The starting design was a 125-residue nanobody (VHH) set against a transcriptional regulator from Eubacteriales, whose sequence here may represent just one domain.

Target: MKEKLTGYLKMIGKNQGELAKILDIQENTLSFKINGKKDFKMSEMIAITKLIKTKLPNVTMDEIFFKQ

Starting design: DVQLVESGGGSVQAGGSLRLSCAASGKTISSFFMGWFRQAPGKEREGVAAGDPRENIFYYADSVKGRFTVSLDNAENTVYLQMNSLKPEDTALYYCAAEDPDSTRSDSYRSADYWGQGTQVTVSS

Residues are numbered sequentially along each chain, not by an antibody scheme. All structures and outcomes were computed, and none was measured in an experiment.

The nanobody's framework Phe37 and CDR2 Ala50 lay against target Met42, with CDR1 Phe33 beside them on target Ser43 and Ile46. In CDR2, Tyr59 covered target Ile46, Thr49, Lys50, Lys53 and Met61, while Glu55 formed a salt bridge with target Lys50. In CDR3, Glu99 hydrogen-bonded to the backbone of target Met42 and Ser43 and to the Ser43 side chain. Framework Asp62 hydrogen-bonded to target Thr60.

Every mutation below was made in the nanobody. Each round was compared with the template, the best design up to that point, which at first was the starting design.

## Round 1

Changing threonine 28 to serine and phenylalanine 33 to tyrosine, both in CDR1, left predicted affinity about the same. Position 28 had no lasting contact in either form. Tyr33 kept the ring against target Ser43 and Ile46 and also reached Met42, without evident benefit. The template stayed.

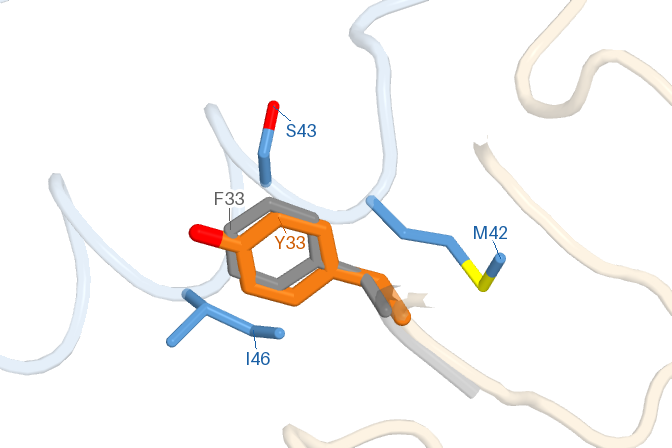
Phenylalanine 33 to tyrosine beside target Met42, Ser43 and Ile46, with the old side chain gray, the new one orange and target residues blue. Here and below, any dashes link polar atoms that lie close in one sampled model; the text goes by what most predictions agree on, which may be fewer bonds.

## Round 2

With threonine 104 to leucine and tyrosine 109 to asparagine in CDR3, the design was expected to bind about as well as the template, which was kept. Position 104 remained off the interface. Tyr109 had leaned on target Lys38, whereas the smaller asparagine only brushed Lys37, Lys38 and Asp39. That ring contact seemed dispensable in this pose.

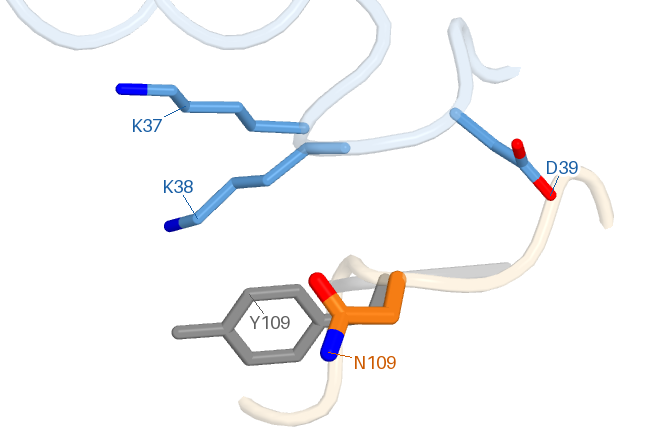
Tyrosine 109 to asparagine near target Lys37, Lys38 and Asp39.

## Round 3

Phenylalanine 33 to isoleucine, tyrosine 59 to phenylalanine and serine 111 to tyrosine together made little difference to predicted affinity. Phe59 preserved the tyrosine's contacts, suggesting that the ring mattered more than the hydroxyl. Ile33 traded target Ser43 and Ile46 for Met42. Tyr111 kept its backbone hydrogen bond to target Met42 and reached Asp39, Met45 and Phe66, but nanobody Tyr109 left target Lys38. Gains and losses may have cancelled, and none of the mutations was adopted.

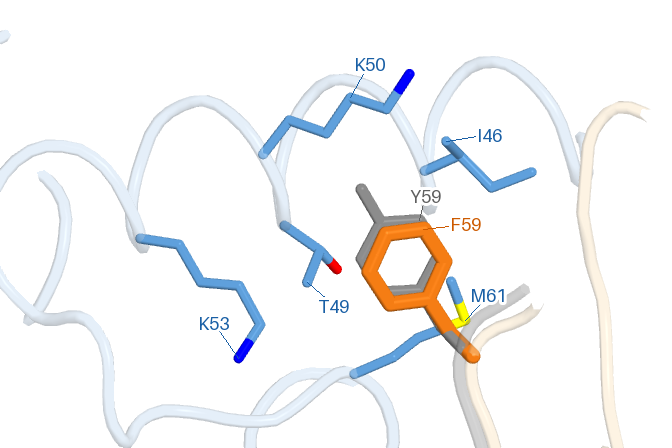
Tyrosine 59 to phenylalanine with target Ile46, Thr49, Lys50, Lys53 and Met61.

## Round 4

After glutamate 55 to methionine and aspartate 107 to asparagine, predicted affinity decreased. The variant could not be placed reliably and was dropped. Both mutations removed a negative charge near a target lysine: Glu55 had paired with Lys50, and Asp107 had grazed Lys38. Lost charge complementarity was a plausible cause.

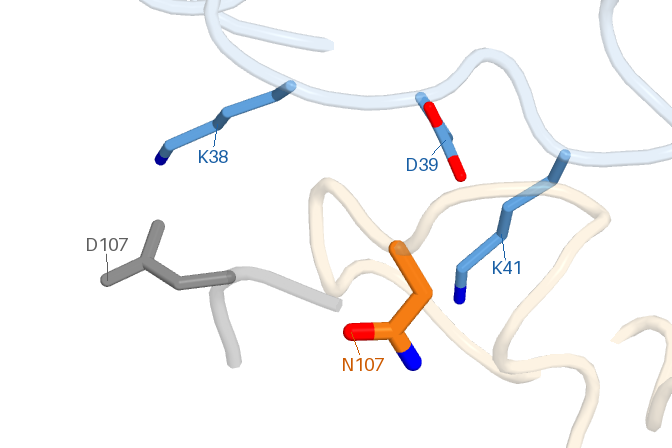
Aspartate 107 to asparagine, laid onto the earlier pose, near target Lys38, Asp39 and Lys41.

## Round 5

Glutamate 99 to phenylalanine, tyrosine 109 to aspartate and serine 111 to phenylalanine gave what was expected to be a weaker binder. No dependable pose emerged, and the template stood. A phenyl ring cannot accept the hydrogen bonds that Glu99 received from target Met42 and Ser43. Since positions 109 and 111 had already tolerated change, Glu99 was the likeliest loss, although it was not tested alone.

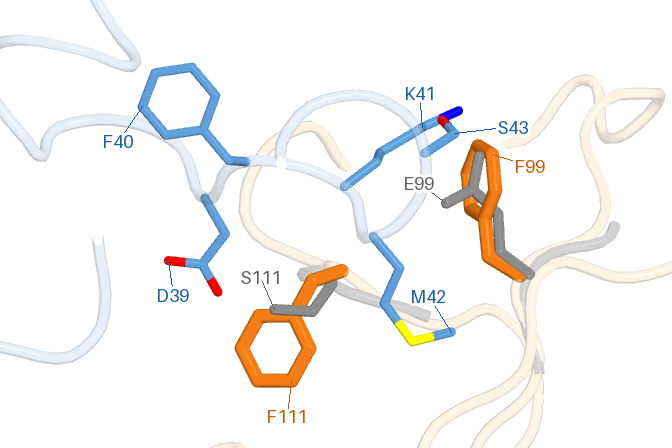
Glutamate 99 to phenylalanine and serine 111 to phenylalanine, laid onto the earlier pose, along target Asp39 to Ser43.

## Round 6

Predicted affinity increased with phenylalanine 33 to tyrosine, proline 53 to valine and arginine 110 to asparagine, and this design became the template. Tyr33 again added target Met42, while CDR2 position 53 stayed out of contact. Arg110 had skimmed target Asp39 and Lys41, and Asn110 skimmed only Asp39. Nanobody Glu46, Ala50 and Ala61 gained contacts with target Phe66, Ile46 and Asp62, respectively, while Tyr59 lost target Met61 and nanobody Asp62 lost its bond to target Thr60.

Tyr33 had brought no gain in round 1, so its partners probably contributed, perhaps by reshaping CDR2 or removing a positive charge near target Lys41.

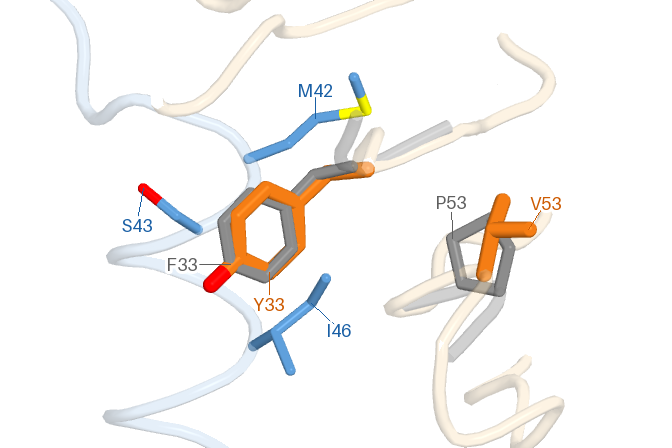
Phenylalanine 33 to tyrosine and proline 53 to valine, with target Met42, Ser43 and Ile46.

## Round 7

The CDR3 mutations alanine 97 to leucine, alanine 98 to lysine and tyrosine 109 to glutamine sharply decreased predicted affinity. Ala97 had touched target Met42, Ala98 had grazed it, and Tyr109 had rested on target Lys38. The discarded variant had no trustworthy pose, but larger side chains at the base of CDR3 may have crowded the space for the methionine.

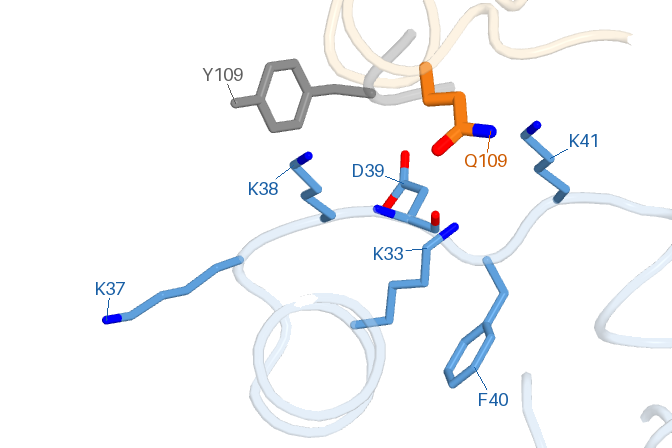
Tyrosine 109 to glutamine near target Lys33 and Lys37 to Lys41.

## Round 8

A design carrying glutamate 55 to serine and tyrosine 59 to histidine was expected to be a weaker binder and was set aside. Ser55 lost the salt bridge to target Lys50. The smaller, more polar His59 touched target Ile46 and Met61 but gave up Lys50 and Lys53. Both mutations thus withdrew from the same lysine-bearing patch, which probably explained the decline.

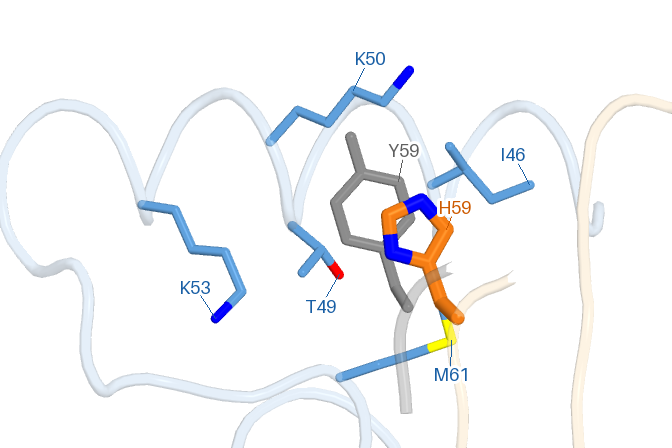
Tyrosine 59 to histidine with target Ile46, Thr49, Lys50, Lys53 and Met61.

## Round 9

Aspartate 107 to phenylalanine with tyrosine 109 to serine produced a large decrease in predicted affinity. Both original residues had lain by target Lys38, and the variant, whose placement was uncertain, was not kept. A small polar residue had been tolerated at 109 in round 2, so suspicion fell more on exchanging an acid for a hydrophobic ring beside the lysine.

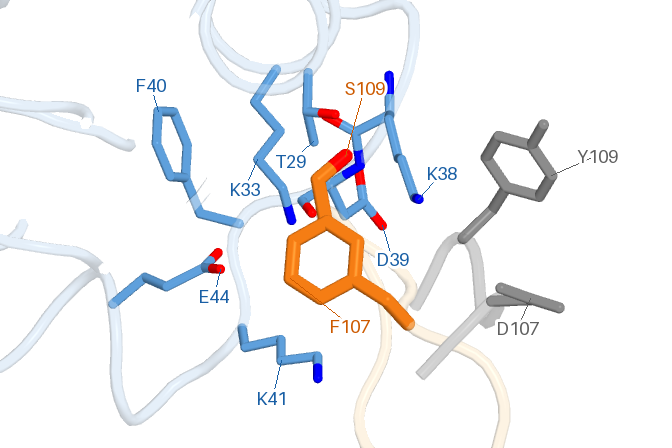
Aspartate 107 to phenylalanine and tyrosine 109 to serine, laid onto the earlier pose, near target Lys38, Asp39 and Lys41.

## Round 10

Mutating alanine 98 to proline and serine 111 to arginine yielded a much weaker predicted binder, so the template remained. Ser111 had hydrogen-bonded to the backbone of target Phe40 and Met42, but the new contacts could not be established. Proline may have distorted the base of CDR3, and arginine would have brought positive charge near target Lys41.

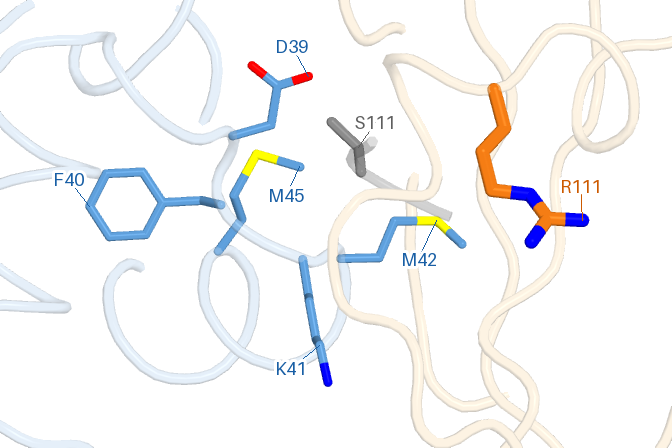
Serine 111 to arginine, laid onto the earlier pose, beside target Asp39 to Met42 and Met45.

## Round 11

In CDR1, tyrosine 33 to methionine and glycine 35 to leucine greatly decreased predicted affinity. The variant found no reliable position and was dropped. Tyr33 had spanned target Met42, Ser43 and Ile46, with Gly35 just grazing Met42. Because isoleucine had been tolerated at 33, filling the space left by glycine seemed a likelier problem than losing the ring.

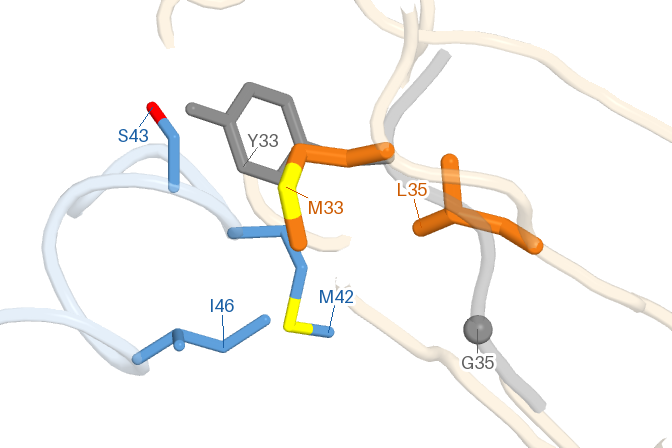
Tyrosine 33 to methionine and glycine 35 to leucine by target Met42, Ser43 and Ile46.

## Round 12

Predicted affinity decreased when tyrosine 59 to aspartate was combined with aspartate 107 to threonine, and neither was retained. Asp59 touched only target Met61, abandoning Ile46, Lys50 and Lys53, while Thr107 lost the light contact with target Lys38. The short acid formed no salt bridge, suggesting that this patch suited a broad ring lying across the lysines' hydrocarbon stems better than an opposite charge.

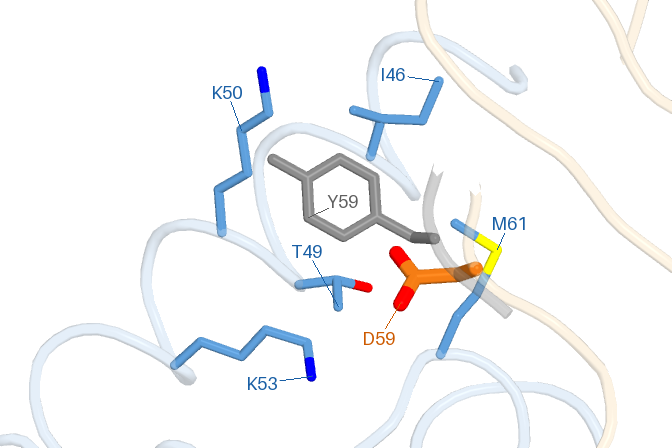
Tyrosine 59 to aspartate with target Ile46, Thr49, Lys50, Lys53 and Met61.

## Round 13

Tyrosine 33 to leucine and alanine 97 to asparagine made the design a far weaker binder in prediction. Both original residues had contacted target Met42, and no credible pose remained. As in round 7, position 97 had grown, here placing a polar amide by a hydrophobic side chain, though leucine may have shared the blame. The template was unchanged.

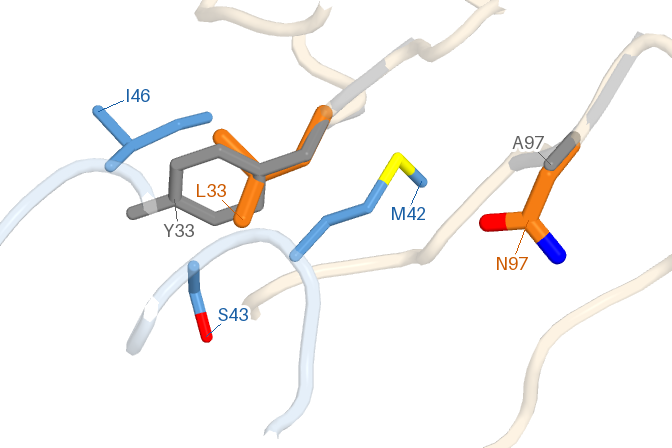
Tyrosine 33 to leucine and alanine 97 to asparagine, laid onto the earlier pose, by target Met42, Ser43 and Ile46.

## Round 14

With glutamate 99 to aspartate, aspartate 107 to leucine and tyrosine 109 to valine, predicted affinity decreased steeply. The variant could not be positioned with confidence and was discarded. Aspartate keeps glutamate's charge but is one carbon shorter, so it may have failed to reach the backbone of target Met42 and Ser43. The other mutations also removed the acid and ring beside target Lys38, leaving the cause unresolved.

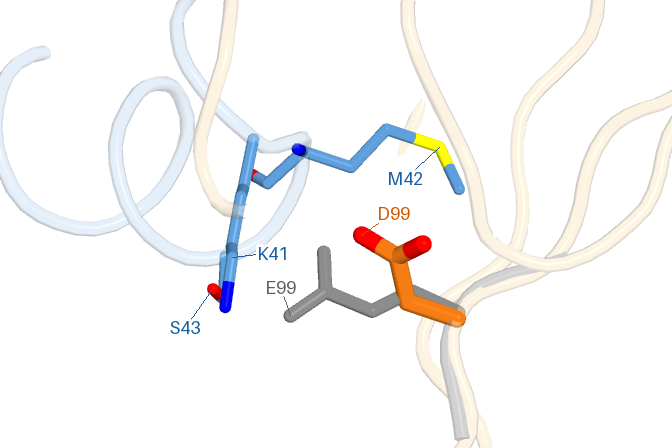
Glutamate 99 to aspartate, laid onto the earlier pose, with target Lys41, Met42 and Ser43.

## Round 15

The CDR2 combination of alanine 50 to asparagine, glycine 51 to serine and tyrosine 59 to phenylalanine was expected to bind more weakly and was not adopted. Ala50 had sat against target Ile46 and Met61, and Gly51 had brushed Ile46. The new pose was uncertain. Phe59 had preserved its contacts in round 3, which pointed toward the larger polar residues beside this hydrophobic surface.

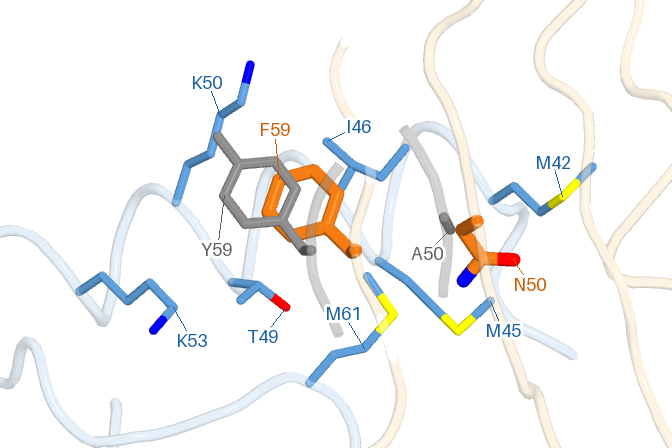
Tyrosine 59 to phenylalanine and alanine 50 to asparagine near target Met42, Ile46, Lys50 and Met61.

## Round 16

Arginine 54 to glutamate and alanine 112 to proline greatly increased predicted affinity, making this the new template. Where Ala112 had only grazed target Met42, the proline ring settled against it. The pose shifted: nanobody Ala50 moved from target Ile46 and Met61 to Met42, Tyr59 regained target Met61, and nanobody Asp62 recovered its hydrogen bond to target Thr60. Nanobody Glu46 left target Phe66.

Proline may have stiffened CDR3 while enclosing the methionine. Position 54 made no lasting contact in either form, but its charge reversal could have suited the lysine-rich surface from a distance. The two contributions were not separated.

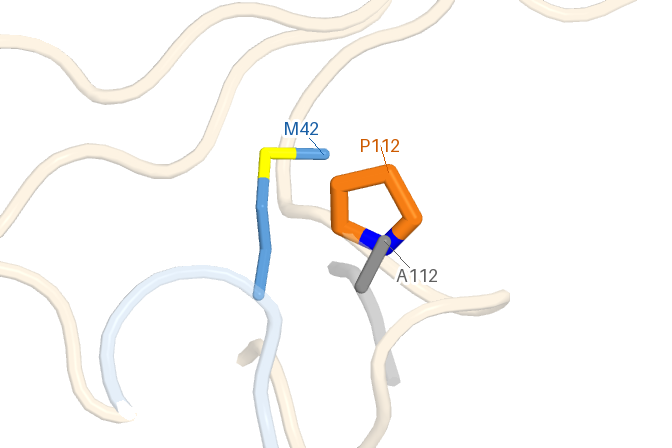
Alanine 112 to proline beside target Met42.

## Round 17

Introducing serine 103 to arginine and serine 106 to arginine in CDR3 gave a much weaker expected binder, which was dropped. Both serines had skimmed target Lys41, and neither arginine held a contact. Nanobody Ser111 gained contacts with target Lys41 and Met42, but Tyr33 lost target Met42, Ser108 lost target Asp39, and Tyr109 lost a backbone hydrogen bond to target Phe40. Repulsion from the lysine may have displaced the loop.

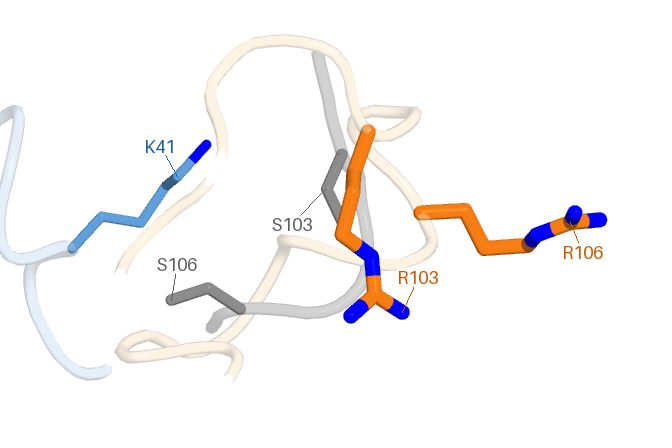
Serine 103 to arginine and serine 106 to arginine near target Lys41.

## Round 18

Aspartate 52 to asparagine and tyrosine 59 to arginine markedly decreased predicted affinity, leaving the template in place. Asp52 had only brushed target Ile46, whereas Tyr59 had covered the patch from target Ile46 to Lys53, along with Met61. No reliable pose was obtained. Replacing the ring with a positive side chain facing target Lys50 and Lys53, while also removing an acid, probably worked against both shape and charge.

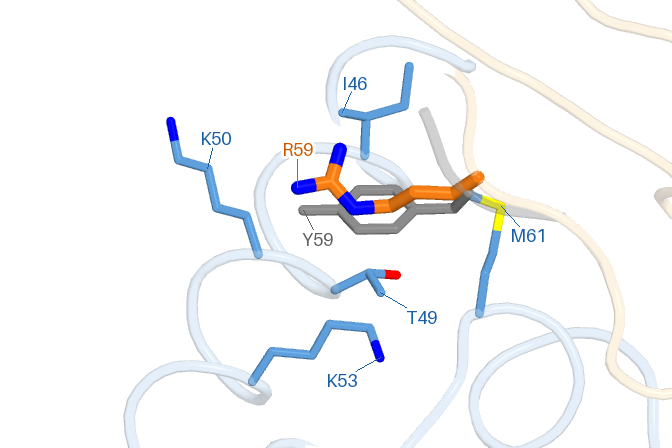
Tyrosine 59 to arginine with target Ile46, Thr49, Lys50, Lys53 and Met61.

## Round 19

With proline 101 to lysine and serine 111 to asparagine in CDR3, the design was expected to be a stronger binder and became the template. Neither position held a steady target contact before or after, and nanobody Glu99 lost a salt bridge it had been making with target Lys41. The contacts did not explain the gain.

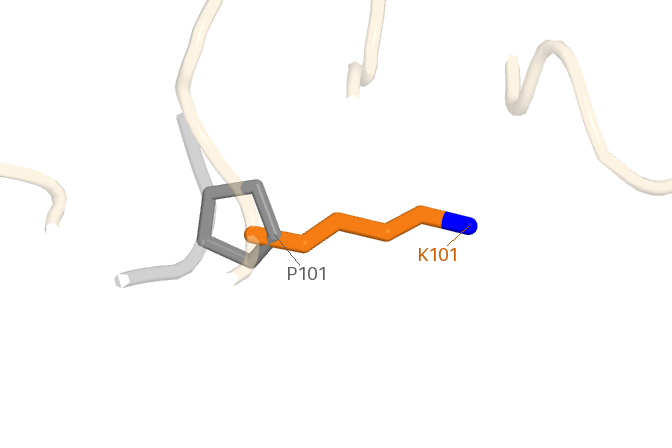
Proline 101 to lysine, with no target residue close enough to be drawn.

## The resulting design

The round 19 design was the best overall, with a confidently modelled interface and much higher predicted affinity than the start. It carried Tyr33, Val53, Glu54, Lys101, Asn110, Asn111 and Pro112.

Final design: DVQLVESGGGSVQAGGSLRLSCAASGKTISSFYMGWFRQAPGKEREGVAAGDVEENIFYYADSVKGRFTVSLDNAENTVYLQMNSLKPEDTALYYCAAEDKDSTRSDSYNNPDYWGQGTQVTVSS

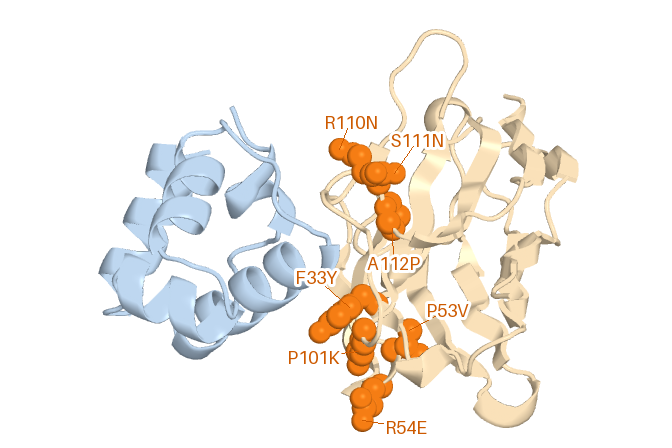
The final complex, with the target pale blue, the nanobody pale orange and side chains that differ from the start as orange spheres.

## What the predictions favored

The predictions favored a hydrophobic enclosure for target Met42, finally supplied by nanobody Tyr33, Phe37, Tyr109 and Pro112. Tyr109, seemingly dispensable early on, ended up also touching target Met45 and Phe66 and bonding to the Phe40 backbone. Around this core, the favored nanobody had glutamate at 99 to accept hydrogen bonds from target Met42 and Ser43, tyrosine or phenylalanine at 59 to cover target Ile46, Thr49, Lys50, Lys53 and Met61, and glutamate at 55 to pair with target Lys50. Nanobody Asp62 added a hydrogen bond to target Thr60, despite lying near the target's own Asp62.

Designs fared worse in prediction when they enlarged the small nanobody residues at 35, 50, 51, 97 or 98, replaced Asp107, or put arginine near target Lys41, Lys50 or Lys53. Positive charge away from the interface, as at nanobody position 101, was tolerated. Because the mutations always came in groups, these preferences remained inferences. Taken together, they favored room for the methionine, a broad aromatic ring on the neighboring helical surface, and acids rather than bases facing the target's lysines.